Researcher: A lysine near the N-terminus of our target, dodecin from Microvirga, sits between aspartates of an antibody Fv's light chain.

The target sequence is: MSIVKMVELSSQSTSSWEDATRQAVERASQSLRNIRSVWVKEFEAVVENEQVTQFRVVLKVAFQLEEGTSARSTRSMGSEEIQGLE

The starting Fv is: VH: QVQLVESGGGVVRPGRSLRLSCAASGFTFSTYSMNWVRQAPGKGLEWVAYIRYNGSKKYYRDSVKGRFTISRDDSKNTLYLQMNSLRTEDTAVYYCARPGSLDDNLFLQTGAMGVWGLGTTVTVSS VL: DIVMTQSPLSLSVTPGEPASISCRSSQSLDEPDSDVFVDWYLQKPGHSPQLLIYLDILRASGVPDRFSGSGSGTEYTLKISRVEAEDVGVYYCMQDGDYPQTFGQGTKLEIK

Backbone model:
């Protein structure tokens, strides 16, 4: 039996909020299974020296926890595969 | 190397103040919410305070509300805890703690504390 | 406030044998669209805490696969499939996502 939970994450990109969101989903899928959708709670632009330097989003991500399973196994296979919490 | 280093602890009498600092290095400090957690001698862990990455939210445990203030200075990569009106029950090792990240640009906002400092000791005694 | 209650409070284990630590929350953490999770920490003697398990079941980076988390509702469990000497210390569960965030009392694990 899988339980659907919501986790709040933030992500950022130098390019756009859309890019920050897309990359967040791509990266989160390496640890979180069965992501169906994300809710964008906040848009933020970081401003330094009167210029936008980062496009930041705060997301709520719906995903499934599988009973009795560990983090996705790829995090333990090598540096590229380290996907666990740092 | 991701690192958090606390300082500012010491021995003080009740009613006095201390300011703890937590110097962050090896990561982009401004993207992380931060926490203070304390541990009284021989006791368990106790969450104390939280500040959101952009400073928009601060939370405190009830026993320190009105006496402690969490703050951050992103230009100095430093987290602070101003502790006023100290009491003997505030005696503890104080840790600063950063949330974990799933990768370099994907961060837990209120989640698990993946990086901890070594702690700084505060002793409040008569 | 959500109270987290650990059992047992101390545990003596022969090396190579399994260990199991329970954490009970004072209210269900599985509400629809809930963003409250259970995390597990180990504090080795003389050290700062280190994260073992986050989001109920996911292992933190560098944590051996002999550690696993499980649970739902009010009952959450950390299991160690084969205890090793380096596993000694105090284990804490914590609920994250509801303020104030709260730890269990700790479970001291010793080698028999």
């Amino acid at each position: 039996m899988s339980i659907v939970k919501m986790v709040e994450l933030s992500s950022q990109s130098t390019s756009s909020w859309e890019d920050a969101t897309r990359q967040a989903v791509e990266r989160a899928s390496q640890s979180l299974r069965n992501i169906r959708s994300v809710w964008v709670k906040e848009f933020e632009a970081v401003v330094e020296n009167e210029q936008v330097t980062q496009f930041r989003v705060v997301l709520k991500v719906a995903f499934q926890l599988e009973e009795g399973t560990s983090a996705r196994s790829t995090r333990s296979m090598g540096s590229e595969e380290i996907q666990g919490l740092e | 190397q991701v690192q958090l280093v606390e300082s500012g602890g010491g021995v003080v009498r009740p009613g006095r103040s201390l300011r703890l600092s937590c110097a962050a290095s090896g990561f982009t400090f401004s993207t992380y919410s931060m926490n203070w957690v304390r541990q009284a001698p021989g006791k368990g862990l106790e969450w104390v305070a939280y500040i959101r990455y952009n400073g928009s939210k601060k939370y405190y445990r009830d026993s320190v509300k009105g006496r402690f203030t969490i703050s951050r200075d992103d230009s100095k990569n430093t987290l602070y805890l101003q502790m006023n009106s100290l009491r003997t029950e505030d005696t503890a090792v104080y840790y600063c703690a950063r949330p974990g990240s799933l990768d370099d640009n994907l961060f837990l906002q209120t989640g698990a504390m993946g990086v901890w400092g070594l702690g700084t000791t505060v002793t409040v005694s008569s | 406030d959500i109270v987290m209650t650990q059992s047992p409070l101390s545990l003596s284990v022969t090396p190579g044998e399994p260990a199991s630590i329970s954490c009970r929350s004072s209210q269900s953490l599985d509400e629809p669209d809930s963003d409250v999770f259970v995390d597990w920490y180990l504090q080795k003697p003389g050290h700062s805490p280190q994260l073992l398990i986050y989001l109920d079941i996911l292992r933190a980076s560098g944590v051996p696969d002999r550690f696993s988390g499980s649970g739902s509702g009010t009952e959450y469990t950390l299991k160690i499939s084969r205890v090793e000497a380096e596993d000694v210390g105090v284990y804490y569960c914590m609920q994250d996502g509801d303020y104030p965030q709260t730890f269990g009392q700790g479970t001291k694990l010793e080698i028999k």

HC and LC mark the binder's heavy and light chains, each numbered sequentially, and unprefixed residues are the target's. How does the binder sit?

Modeller: All structures and binding outcomes here are computed, not measured. That lysine, K5, forms salt bridges with LC D30 and LC D56. CDR-L1 and CDR-H3 pair with the backbone of its strand, while HC L106 reaches the helix around R27.

Researcher: Does HC L108->F weaken or strengthen the binder's grip?

Modeller: Neither, the predicted grip is essentially unchanged. In CDR-H3, leucine rests against L9 and L85. Phenylalanine keeps both and adds V7, but neighbouring HC Q109 loses its backbone pairing with E8, possibly offsetting that gain. The start remains our reference, the best design so far.

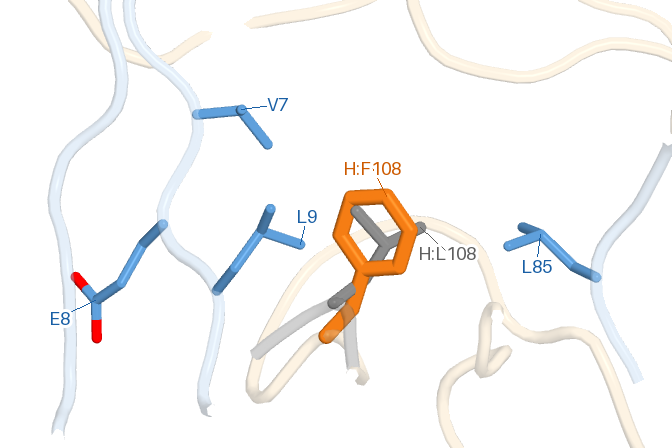
HC L108->F beside V7, L9 and L85, with the old side chain gray, the new one orange and target residues blue. In every panel, a dashed line is a polar contact in that particular model; the text counts only contacts that most of the models share.

Researcher: After HC T31->N and HC K57->E, does the binder attach better?

Modeller: Yes, it is predicted to attach better, and both mutations enter the reference. In CDR-H1, threonine only grazes Q12 and R56, whereas asparagine's amide hydrogen-bonds to R56. HC position 57 makes no lasting contact either way. The new bond is a plausible cause, though this variant cannot separate the mutations.

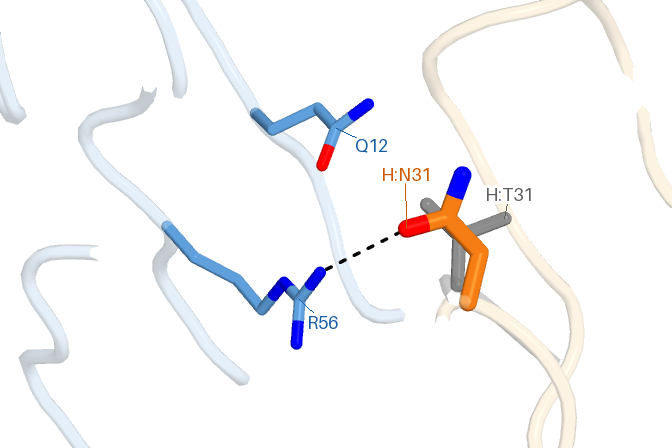
HC T31->N with Q12 and R56.

Researcher: How does a variant with LC D30->Y and LC L58->T compare?

Modeller: It probably underperforms the reference. Tyrosine lies against I3 but gives up aspartate's salt bridge to K5, and threonine loses leucine's faint contact with S31, L32 and A71. The lost charge pairing may contribute.

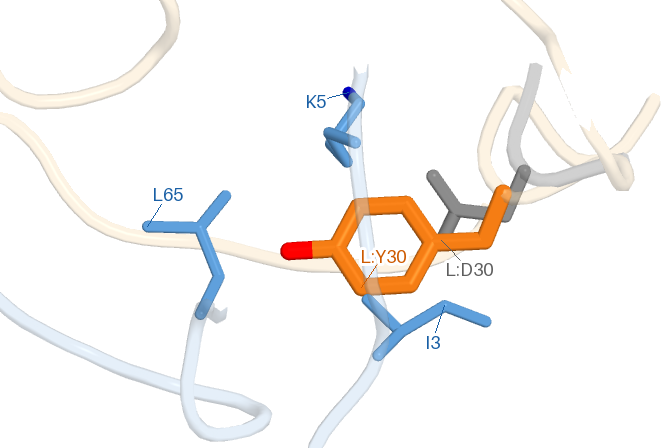
LC D30->Y with I3, K5 and L65.

Researcher: Do HC R52->H, HC L106->M and HC F107->Y leave binding intact?

Modeller: No, they impair predicted binding. The CDR-H2 arginine bridges to E8 and E42, while the shorter, mostly neutral histidine scarcely reaches E42. Methionine keeps L9, A24 and R27 and trades S11 for Q23. Tyrosine retains the backbone pairing with S10 and hydrogen-bonds to Q12. Losing the salt bridges seems the likeliest cost.

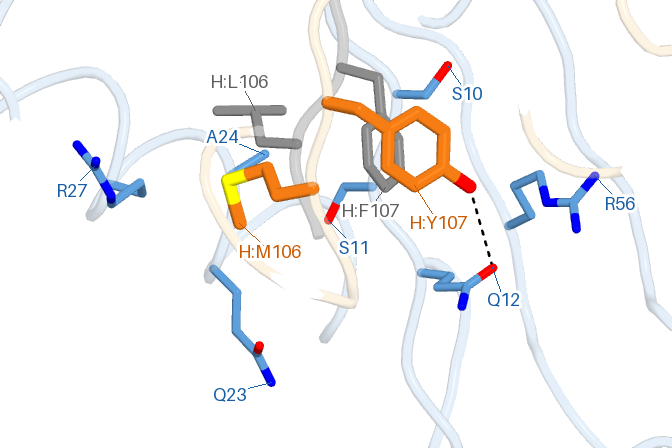
HC L106->M and HC F107->Y with S10, Q12, Q23, A24 and R27.

Researcher: Is the effect of HC N31->V on affinity positive, negative or null?

Modeller: Null, as modelled. Valine replaces the hydrogen bond to R56 with packing against it, suggesting that either kind of contact serves. The reference keeps asparagine.

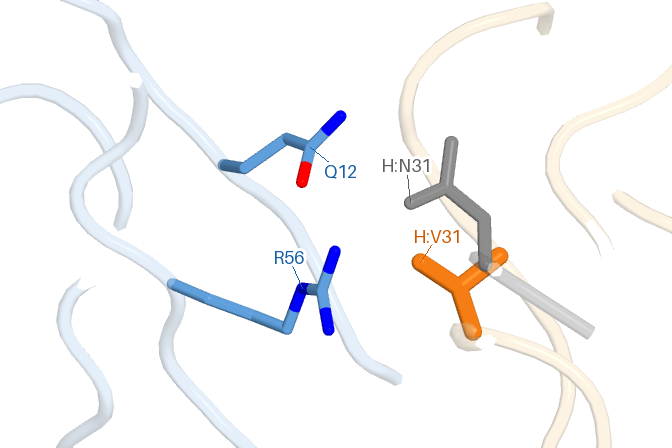
HC N31->V with Q12 and R56.

Researcher: If we make LC Y54->L, do we lose affinity?

Modeller: No, predicted affinity is kept. This framework tyrosine meets L85 in the starting design but has no stable contact in the reference. Leucine settles against L85 without an evident advantage, so tyrosine stays.

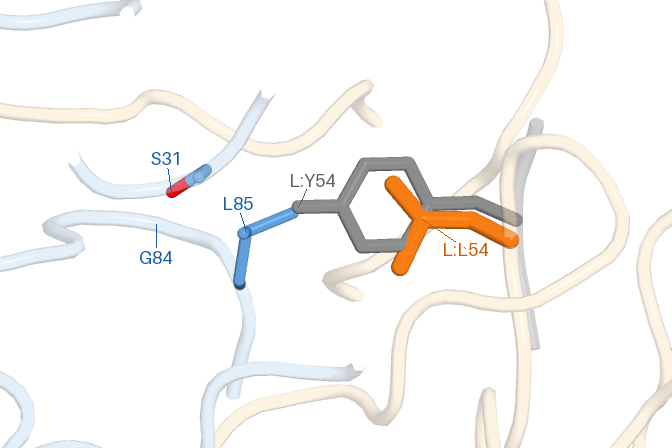
LC Y54->L with S31, G84 and L85.

Researcher: Do HC D104->I, HC L108->D and LC L55->N weaken or strengthen the grip?

Modeller: They greatly weaken the predicted grip. In the reference, HC D104 brushes Q12, HC L108 lightly meets V7, E8 and L9, and LC L55 leans on V7. The variant cannot be placed reliably, so its contacts are unknown. Putting a charge and an amide beside hydrophobic V7 and L9 may be costly, since both groups prefer water.

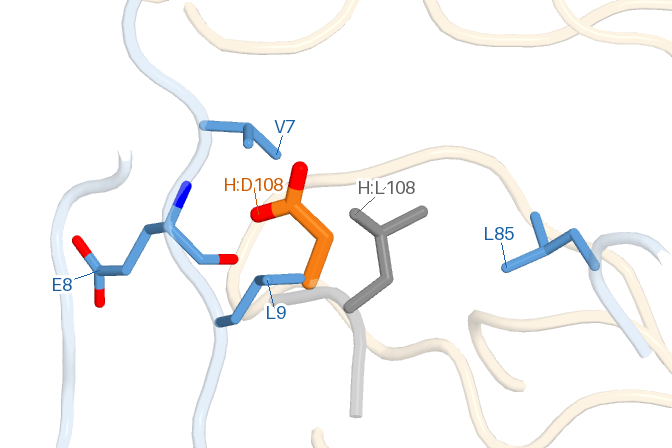
HC L108->D, with the variant laid onto the earlier design's pose, beside V7, E8, L9 and L85.

Researcher: With HC A112->Y, does the binder attach better than before?

Modeller: No, it is expected to attach less well. This CDR-H3 alanine has no regular target partner, and tyrosine only skims E80. The pose shifts, with HC F107 losing its packing against Q12 and HC Q109 against L9. The large ring may disturb how the loop sits.

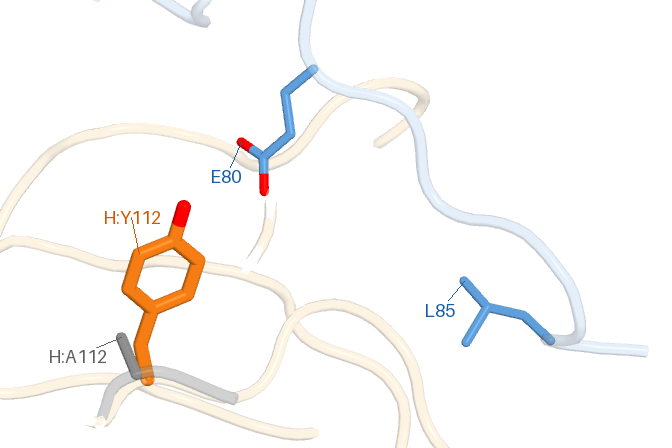
HC A112->Y with E80 and L85.

Researcher: How does HC Y53->F compare with the reference?

Modeller: It probably outperforms it, and becomes the new reference. The CDR-H2 tyrosine hydrogen-bonds to E44 and lies against R56 and V58, while phenylalanine keeps only V58. These contacts do not explain the gain. Perhaps the hydroxyl's bond fails to repay the cost of shedding water.

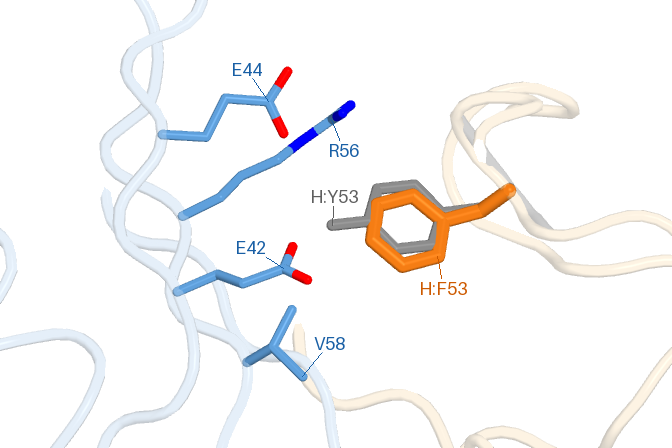
HC Y53->F with E44, R56 and V58.

Researcher: Do HC S101->T and LC I57->S leave binding intact?

Modeller: Yes, predicted binding is essentially untouched, and the reference stands. The pose moves, and HC position 101 exchanges backbone pairing with E86 for a backbone hydrogen bond to E80. In CDR-L2, isoleucine covers T69 and S70, whereas serine hardly reaches S70. New contacts elsewhere, including HC L102 against L9, may compensate.

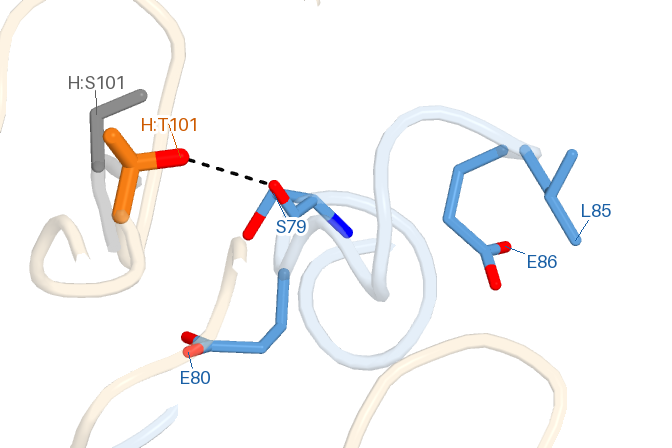
HC S101->T with E80, L85 and E86.

Researcher: Is the effect of HC G100->Q with LC S34->N positive, negative or null?

Modeller: Strongly negative for predicted affinity. The glycine sits at the edge of L85 and E86, and the serine pairs backbone to backbone with M6. Neither replacement holds a contact, the pose changes, and HC F53 leaves V58. Both positions may need small residues to let the backbone approach, though either mutation could dominate.

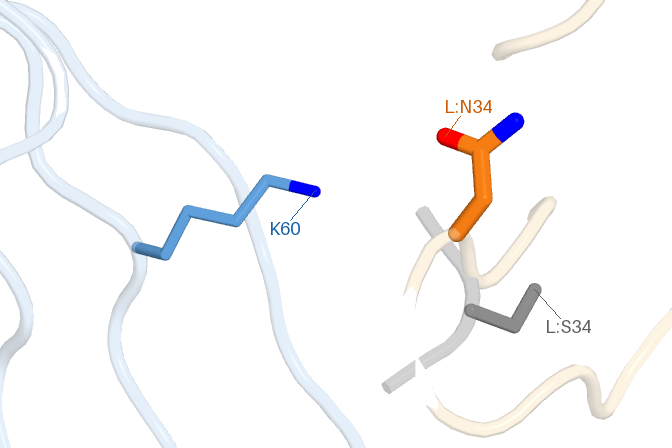
LC S34->N near K60, with the old binder laid onto the new pose.

Researcher: If we make HC N105->G and LC F37->Y, do we lose affinity?

Modeller: Yes, computed affinity falls. The asparagine hydrogen-bonds to S11 and holds Q12 through both backbone and side chain, while glycine makes only glancing contacts. Tyrosine preserves phenylalanine's packing against K5, M6, V7 and F63 and adds a bond to the M6 backbone. That points toward the flexible glycine as the liability, without isolating it.

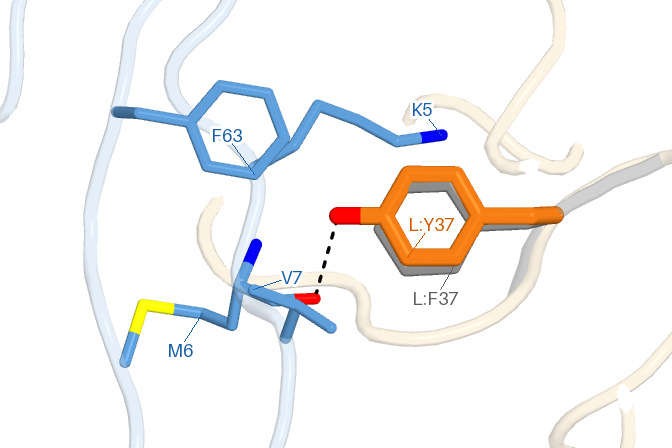
LC F37->Y with K5, M6, V7 and F63.

Researcher: Do HC N105->Y and LC L58->N weaken or strengthen the grip?

Modeller: They weaken it in the prediction. Tyrosine lies against Q23 and R27 on the helix, giving up the bonds to S11 and Q12. LC position 58 is marginal before and after. Both variants replacing HC N105 fare worse, suggesting that its hydrogen bonds to the strand matter.

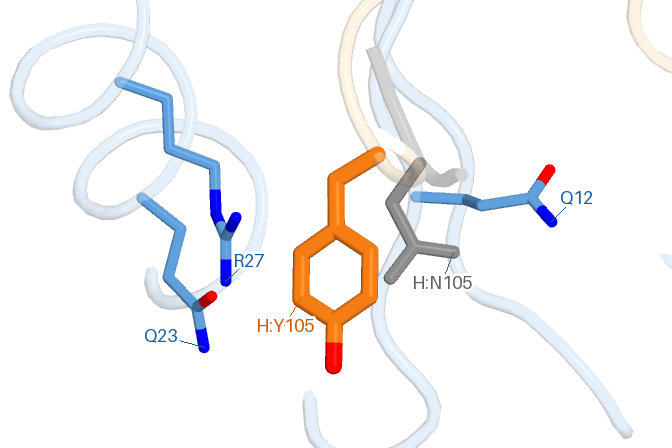
HC N105->Y with Q12, Q23 and R27.

Researcher: After HC L108->T and LC R59->K, does the binder attach better?

Modeller: No, it is predicted to attach far less well. Leucine spans L9 and L85, but the shorter, more polar threonine reaches only L9, and HC R98 and HC S101 lose their bonds to E86. Lysine just brushes S73, where arginine has no steady partner. A looser hold on the target's tail may explain the drop.

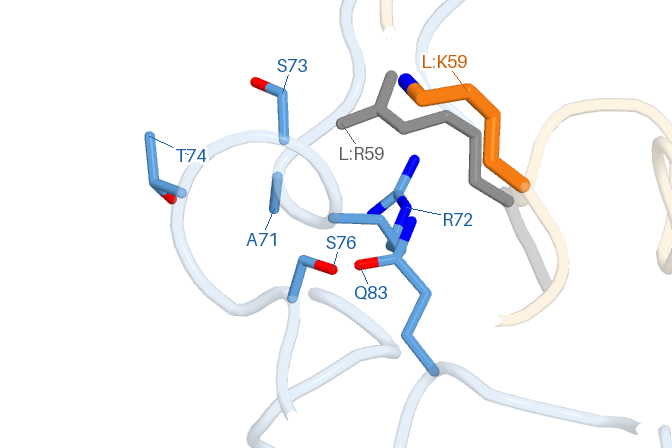
LC R59->K with A71, R72, S73 and T74.

Researcher: How does a variant with HC G114->Y, LC D33->G and LC I57->Y compare?

Modeller: It probably outperforms the reference, and all three mutations are carried forward. HC G114 has no stable contact, whereas tyrosine lies against L85 and E86 and hydrogen-bonds to the L85 backbone. LC G33 keeps the backbone pairing with V4, which needs no side chain. LC position 57 moves from T69 and S70 to hydrophobic L65. Either ring could help, but no mutation earns sole credit. LC D30 also loses its bridge to K5, so that bridge appears dispensable here.

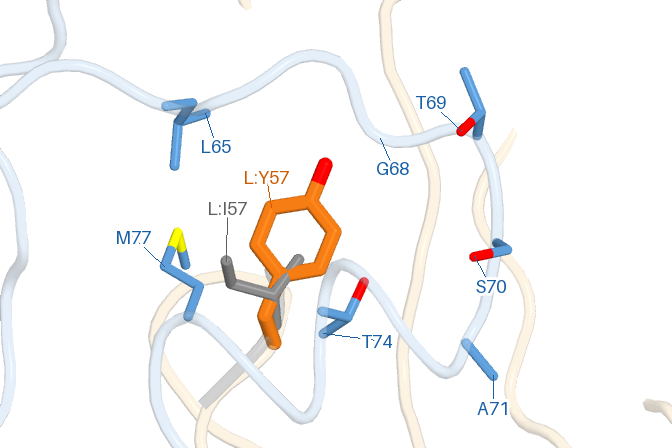
LC I57->Y with L65, T69 and S70.

Researcher: Do HC F107->Y and LC D96->S leave binding intact?

Modeller: No, they impair modelled binding. Tyrosine keeps the backbone pairing with S10 but loses phenylalanine's packing against Q12, and the pose shifts. LC position 96, in CDR-L3, has no lasting contact either way. Both variants containing HC F107->Y do worse, which casts suspicion on the hydroxyl, though neither tests it alone.

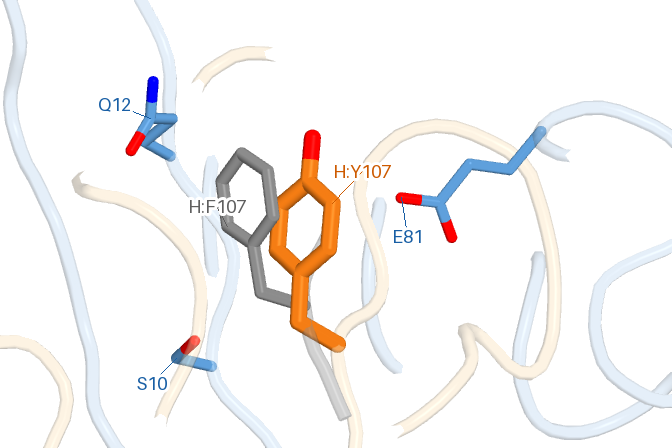
HC F107->Y with S10, Q12 and E81.

Researcher: Which design is best overall?

Modeller: The one carrying HC T31->N, HC Y53->F, HC K57->E, HC G114->Y, LC D33->G and LC I57->Y. It is predicted to bind far better than the start, with a confidently modelled interface.

Its sequence is: VH: QVQLVESGGGVVRPGRSLRLSCAASGFTFSNYSMNWVRQAPGKGLEWVAYIRFNGSEKYYRDSVKGRFTISRDDSKNTLYLQMNSLRTEDTAVYYCARPGSLDDNLFLQTGAMYVWGLGTTVTVSS VL: DIVMTQSPLSLSVTPGEPASISCRSSQSLDEPGSDVFVDWYLQKPGHSPQLLIYLDYLRASGVPDRFSGSGSGTEYTLKISRVEAEDVGVYYCMQDGDYPQTFGQGTKLEIK

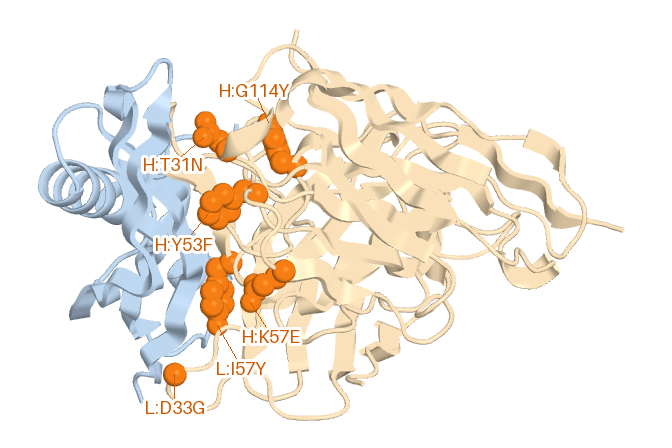
The final complex, with the target pale blue, the binder pale orange and side chains that differ from the start as orange spheres.

Researcher: What does this target want from a binder?

Modeller: The predictions favor backbone pairing along the strand from V4 to Q12, through LC G33, LC S34, HC Q109, HC F107 and HC N105, whose amide also suits Q12. Beside that strand they favor hydrophobic side chains: leucine or phenylalanine at HC position 108 for L9 and L85, with HC L106 against the helix and LC F37 and LC L55 over V7.

Around this core, the best design matches charges, with HC R52 facing E8 and E42 and LC D56 facing K5. Phenylalanine is preferred to tyrosine at HC position 53, and asparagine or valine serves R56 at HC position 31. Tyrosines at HC position 114 and LC position 57 are favored as a set with LC G33.

The predictions discourage bulk at HC position 112. With less certainty, because the mutations come in groups, they also argue against short polar residues at HC position 108, enlarging HC G100 or LC S34, and replacing HC R52, HC N105 or HC F107.